# Shaping a minibinder against an Arc family DNA-binding protein

An exposed β-strand poses a double chemical problem: its backbone offers hydrogen bonds that need precisely placed partners, while the side chains around it mix greasy patches with charges. Here a 78-residue minibinder meets such a site on an Arc family DNA-binding protein from Phyllobacteriaceae. Every structure and binding verdict below comes from computation rather than experiment.

Target sequence: MATPKQTDPQFKLRLPSALKDRIDAAAIANNRSINAEIVATLEEKYPAPIAFDHEAFVEQWLMPIMDDAMTERHEALVRAADRAARKIHPNLGVWESAAGKRLALNFGVRDQSLVAPEVRNLLQGIIMMVPPARRGK

Starting binder: LYYLVPPSKDNPYQFGFYLLLGNYETFEEFEKDAEEFGKEYGVDIDEALEAFKKMSKEEREELKKRVEKRIEKLKKRQ

Predicted structure:
């Protein structure tokens, strides 16, 4: 979902003046046109369908990593999952990180500043659907 | 045993699967860190506590060794 285009369908919308003022203020705060503000708001309410099968991705690519007992295969499993993620979208990845004594396996966007709208919607949809994993089942 | 940590303000577009079992010498050390994790992310850690108790001393030491080695490798890439 990119910036609205001149070739997009259009219709006239009448707004109560107080609501328009609030939308104008929000558009200024978000540094975008009022049209872009409205479209972005509607996209949050009506997100595009998710083409990505996150349950299949978790089962095929993440579970083998979480089930691995830190063997010599571990790094190769992470790299394979990372390649699979990047095939879905260049912004996506799989990587490991450390915090104190804890090791984390991460899925998502490494560079949070480079999030395309379609990736944002994908990841937000996953949050609503994926239950917490306990043992990497 | 991995716990899902959903996106946060600091990492809004990333899921973390945190390994709690591994890098600890004693149950007391593990319990302290696991309780901090559970408080931090709002998750029930009782299954992790029971899983750690069931591990033999040898299993704990082997897992600790492997996890430490992996963490050390990750730090060297930085």
């Amino acid at each position: 979902m990119a910036t609205p285009k001149q070739t997009d369908p259009q219709f006239k919308l009448r707004l109560p003046s107080a609501l328009k003022d609030r939308i104008d203020a929000a558009a200024i705060a978000n540094n975008r046109s009022i049209n872009a503000e409205i479209v972005a708001t509607l996209e949050e309410k009506y997100p595009a369908p998710i083409a990505f099968d996150h349950e299949a991705f978790v089962e095929q690519w993440l579970m083998p990593i979480m089930d691995d007992a830190m063997t010599e295969r571990h790094e190769a499993l992470v790299r394979a999952a990372d390649r699979a993620a990047r095939k879905i979208h260049p912004n996506l990845g799989v990587w490991e990180s450390a915090a104190g004594k804890r090791l984390a396996l991460n899925f998502g966007v490494r560079d949070q500043s480079l999030v395309a709208p379609e990736v944002r919607n994908l990841l937000q949809g996953i949050i609503m659907m994926v239950p917490p994993a306990r043992r990497g089942k | 045993l991995y716990y899902l940590v959903p996106p946060s303000k600091d990492n809004p577009y990333q899921f973390g699967f945190y390994l709690l079992l591994g890098n600890y010498e004693t149950f007391e050390e593990f319990e302290k860190d696991a309780e901090e994790f559970g408080k931090e992310y709002g998750v029930d850690i009782d299954e992790a506590l029971e899983a750690f108790k069931k591990m033999s001393k040898e299993e704990r030491e082997e897992l600790k060794k492997r996890v430490e080695k992996r963490i050390e490798k990750l730090k060297k890439r930085q």

The binder's second, central strand pairs with the target's strand from Leu103 to Phe107, with binder helices alongside. All edits are to the binder, and each design is compared with the current lead, initially the starting sequence.

## The central strand and its surroundings

The first design makes F15I. Binder Phe15 pairs its backbone with target Phe107 and rests against Ile126 and Ile127. Predicted affinity improves, and this becomes the current lead. Ile15 keeps those contacts and adds side-chain contact with target Phe107 and Leu123. A branched, strand-favoring residue probably fits this hydrophobic patch better than a flat ring.

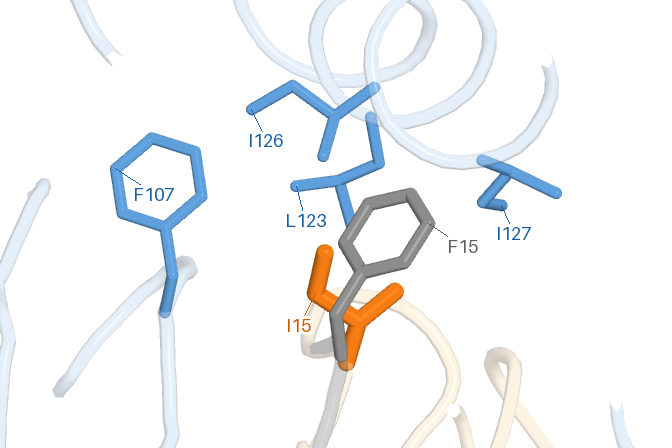
F15I beside target Phe107, Leu123, Ile126 and Ile127, with the old side chain gray, the new one orange and target residues blue. The close-ups each come from a single predicted structure, whose polar contacts are dashed; a bond that most other predictions lack is treated as absent in the text.

R60K changes a third-helix arginine with no lasting target contact. Binding holds steady, per the model, so the lead stays. Lysine keeps the charge and likewise stays clear of the target.

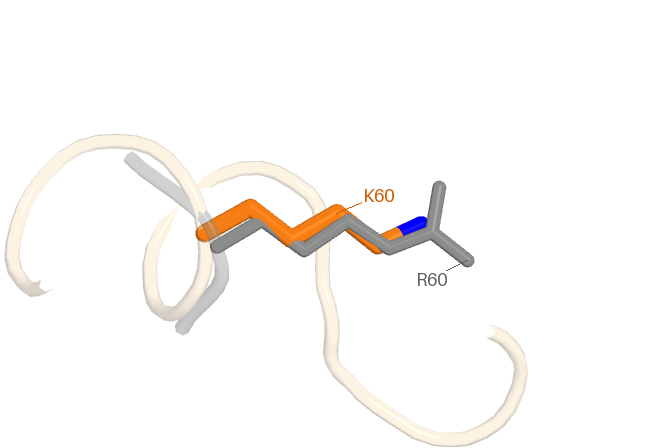
R60K, with no target residue close enough to draw.

Q14I/V43I replaces binder Gln14, which lies against target Trp95, and loop residue Val43, which touches target Arg134. Calculations indicate that the pair favors complex formation, and it joins the lead. Ile14 contacts target Trp95 and Asn106, while Ile43 meets Arg135 and Gly136. Added nonpolar surface may help at either site, but the credit cannot be divided.

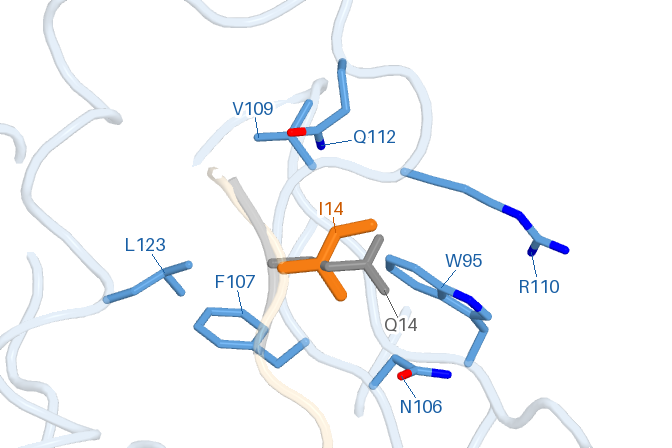
Q14I near target Trp95, Asn106 and Gln112.

Y2K/G16S alters binder Tyr2, which leans on target Met66, and Gly16, which grazes Leu105 and Asn106. The predicted verdict is no change, and neither edit is kept. Lys2 still touches Met66 and hydrogen-bonds to its backbone. Ser16 bonds to target Asn106, which Ile14 stops touching. The new bonds may merely repay the cost of displacing water.

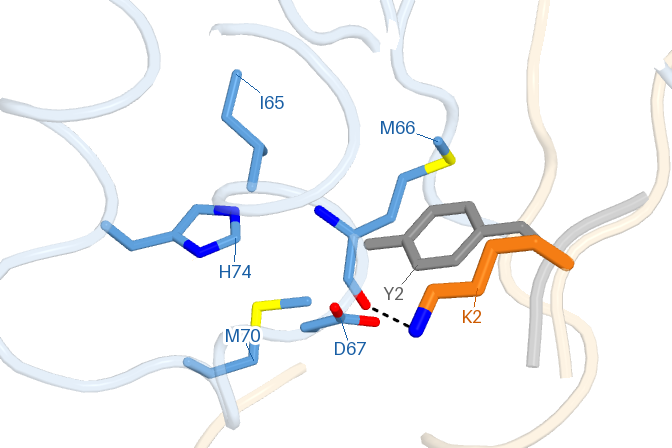
Y2K near target Ile65, Met66 and Met70.

## Helix surfaces and strand side chains

E31K reverses a charge in the first helix, where Glu31 has no persistent target contact. Modelled binding is far lower, and the edit is dropped. Lys31 finds no partner either, but the binder's first strand rearranges around target Arg134, and binder Leu4 loses target Ile127. Local contacts do not explain so large an effect.

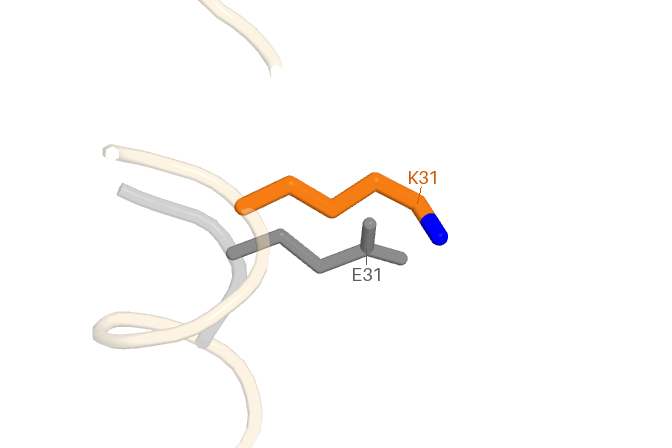
E31K, with no target residue within drawing range.

K75R replaces a third-helix lysine that makes no steady contact with the target. The computed outcome leaves the complex about as stable, and the lead stands. Arg75 hydrogen-bonds to the backbone of target Gly100, perhaps too peripheral a contact to matter.

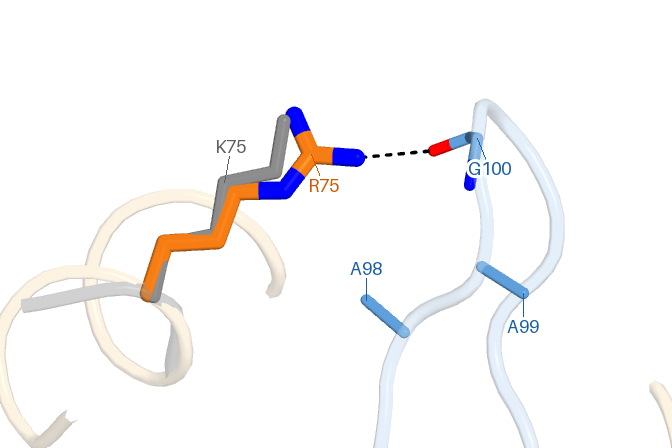
K75R near target Ala98, Ala99 and Gly100.

Y2W/I15F/L19N changes binder Tyr2 beside target Met66, Ile15 in the hydrophobic patch, and Leu19, whose backbone pairs with target Leu103. Predicted affinity worsens sharply, and all three are discarded. Trp2 adds contact with target Leu105, but Phe15 loses side-chain contact with Phe107, and Asn19 loses the backbone bond. Restoring phenylalanine undoes an earlier gain, and asparagine, a poor strand former, may fray the pairing.

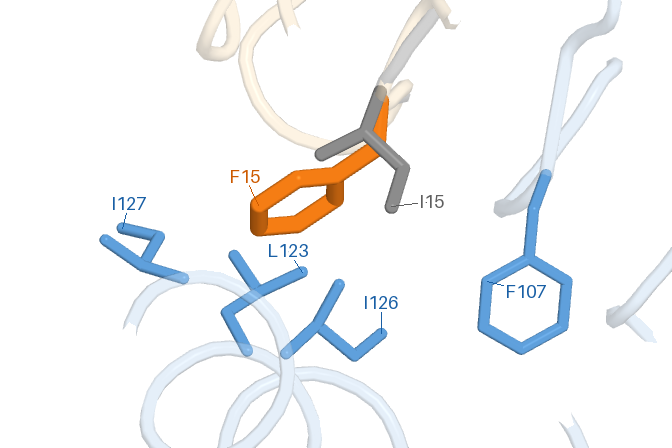
I15F beside target Phe107, Leu123, Ile126 and Ile127.

## The loop before the central strand

L1M/Y13G/E61K edits binder Leu1, which touches target Arg134; Tyr13, which lies across target Val109, Gln112, Val115 and Arg120; and Glu61, which has no steady partner. Binding rises, per the model, making this the current lead. Met1 keeps Arg134, and Lys61 remains unengaged. Gly13 gives up the ring's contacts but retains backbone hydrogen bonds to Val109 and Gln112, while binder Phe17 gains target Leu62. A more flexible loop may let the strand settle, though no edit is isolated.

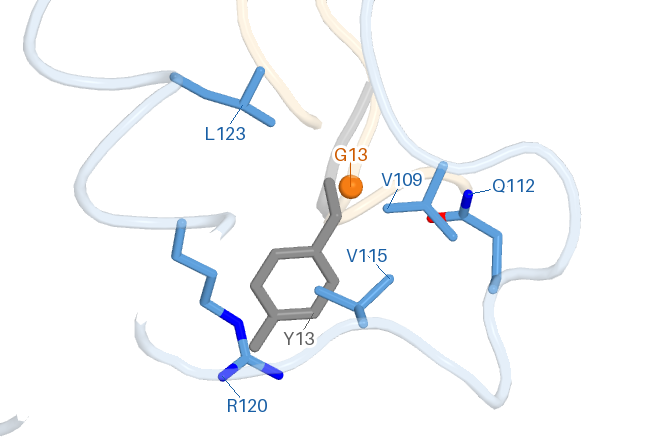
Y13G near target Val109, Gln112, Val115 and Arg120.

N11L/I15L/E40V changes binder Asn11, which brushes target Gln112, along with Ile15 in its patch and Glu40, which forms a salt bridge with target Arg102. Calculations indicate that the set disfavors complex formation, so it is not kept. Leu11 contacts Gln112, Val40 loses the bridge, and Leu15 loses side-chain contact with target Phe107. That last loss echoes Phe15, suggesting that shape matters here as well as greasiness.

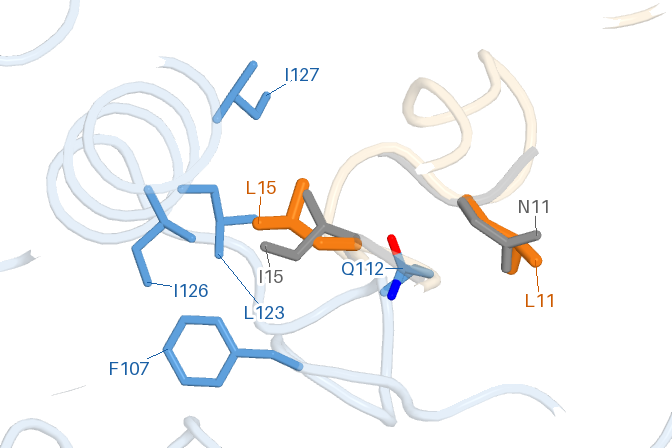
I15L and N11L with target Phe107, Gln112, Leu123, Ile126 and Ile127.

## Helix edges and the first strand

E36H/E47R replaces binder Glu36, at the fringe of target Arg102, and Glu47, which forms a salt bridge with target Arg134. The predicted verdict is severe impairment, and the lead stays. Neither new residue holds a target contact, and binder Leu4 loses its backbone bond to Gly136. Placing arginine near Arg134 plausibly repels the target's basic tail, although His36 may contribute.

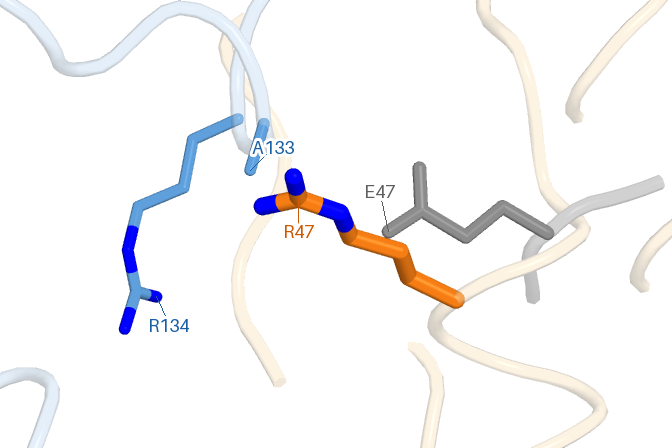
E47R near target Ala133 and Arg134.

L74F enlarges a third-helix leucine that rests on target Glu96 and Ser97. Modelled binding is lower, so leucine remains. Phe74 keeps both contacts and reaches target Leu103. The contacts offer no clear explanation, though a rigid ring may suit this partly polar surface poorly.

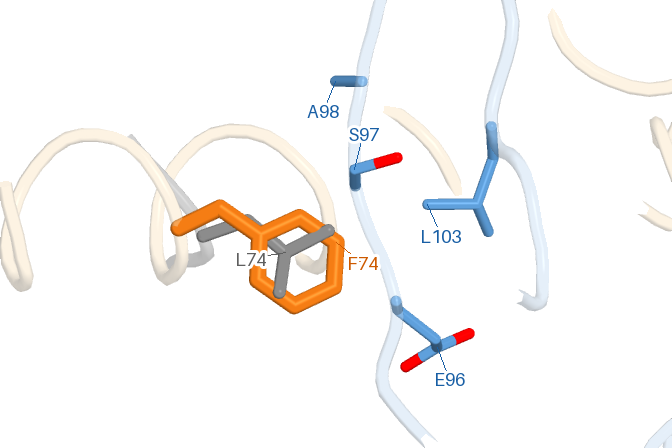
L74F beside target Glu96, Ser97, Ala98 and Leu103.

L4I/L74I/R77K changes binder Leu4, which contacts target Ile127, Val130 and Arg135 and pairs with the backbone of Arg134 and Gly136. It also alters Leu74, over target Glu96 and Ser97, and Arg77, bridged to target Glu75. The computed outcome destabilizes the complex, and the set is dropped. Ile4 stays paired but loses Ile127, Ile74 adds Ala98, and Lys77 keeps the bridge. Isoleucine may have the wrong reach at position 4 or strain the helix at 74.

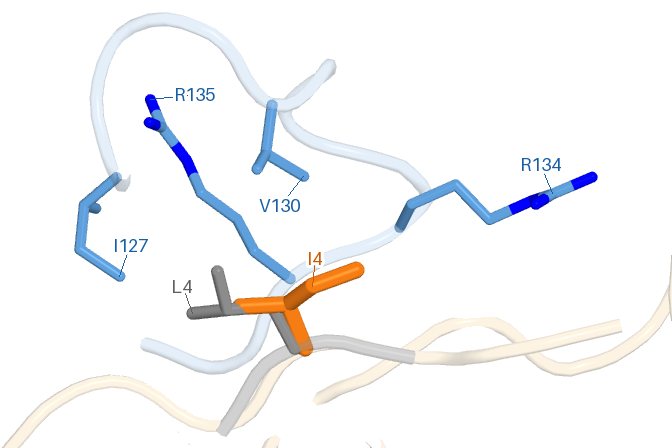
L4I near target Ile127, Val130, Arg134 and Arg135.

## Backbone pairing and flanking contacts

F17P/L19Q/F37Y edits binder Phe17, which contacts target Leu62 and Met66 and pairs with Leu105; Leu19, paired with Leu103; and Phe37, which lies against Arg102. Predicted affinity worsens greatly, and the lead is unchanged. The binder shifts position, both backbone pairings vanish, and all three new residues only skim the target. Proline lacks an amide hydrogen and disrupts strands, making it the likeliest, though unproven, cause.

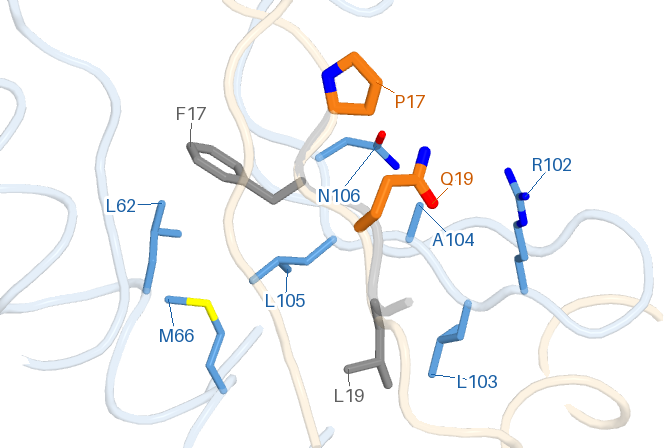
F17P and L19Q with target Leu62, Met66, Leu103 and Leu105.

L4Y/Y41Q replaces binder Leu4, the first strand's link to the target's tail, and Tyr41, whose backbone bonds to target Lys137. Binding drops steeply, per the model, and both edits are rejected. Tyr4 retains only target Val130, and Gln41 holds no steady contact. With the backbone bonds at both sites gone, the tail has probably come loose.

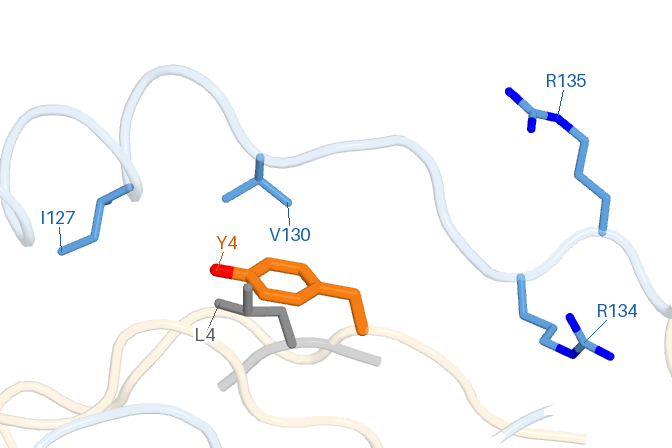
L4Y near target Ile127, Val130, Arg134 and Arg135.

E40A trims the binder glutamate bridged to target Arg102. Calculations indicate that it is neutral toward complex formation, so Glu40 stays. Ala40 makes no lasting contact, while binder Asp33 gains a backbone hydrogen bond to Arg102. The bridge appears dispensable, so its loss probably does not explain the earlier design containing E40V.

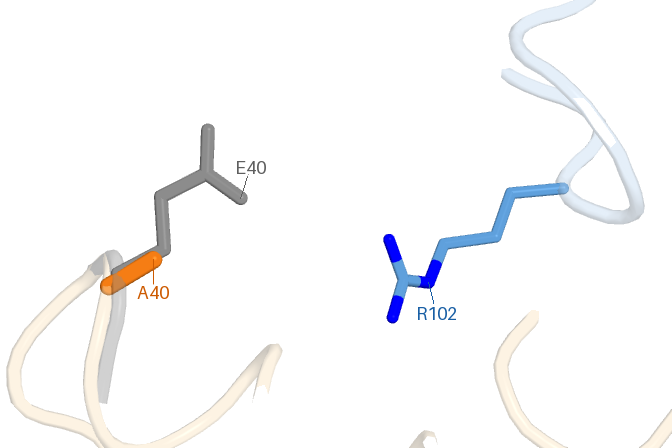
E40A beside target Arg102.

G13F/R70K changes binder Gly13, bonded through its backbone to target Val109 and Gln112, and Arg70, which touches target Met70 and Leu103 and bridges to Glu75 and Glu96. The predicted verdict is impairment, and neither edit is kept. Phe13 recovers the contacts tyrosine once made, but binder Phe17 loses target Leu62. Lys70 keeps both bridges and loses Met70. This fits a preference for a small residue at 13, although either edit could be responsible.

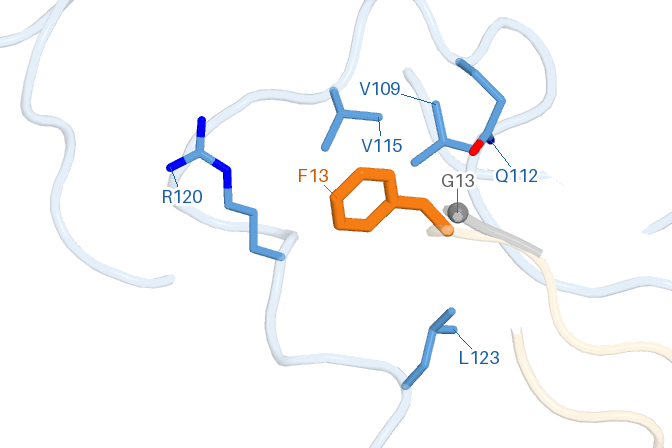
G13F near target Val109, Gln112, Val115 and Arg120.

## What this target wants

The best design carries L1M/Y13G/Q14I/F15I/V43I/E61K. It is predicted to bind far better than the start, with a confidently modelled interface.

Final binder: MYYLVPPSKDNPGIIGFYLLLGNYETFEEFEKDAEEFGKEYGIDIDEALEAFKKMSKEERKELKKRVEKRIEKLKKRQ

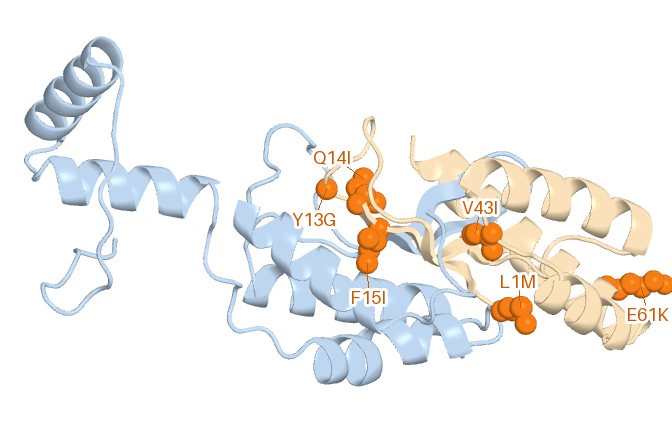
The final complex, with the target pale blue, the binder pale orange and side chains that differ from the start as orange spheres.

The predictions favor unbroken backbone pairing from binder positions 13, 15, 17 and 19 to target Val109, Phe107, Leu105 and Leu103. Isoleucine at 15 is the one gain shown in isolation. Phe17 covers target Leu62 and Met66, while Gly13, Ile14 and Ile43 are favored as parts of combined edits.

The models also favor holding the target's tail with binder Leu4, the backbone of Tyr41 and an acidic Glu47. On the other flank, they support keeping binder Arg70 by target Glu75 and Glu96, with Leu74 nearby. Positions 40, 60 and 75 tolerate the single edits tried.

The predictions argue against proline or polar replacements at 17 and 19, rings at 4, 13, 15 or 74, and positive charge at 31 or 47. Only the warnings for 15, 31 and 74 rest on single edits. Across these designs, preserved strand pairing and side-chain fit are better guides to predicted binding than added contacts alone.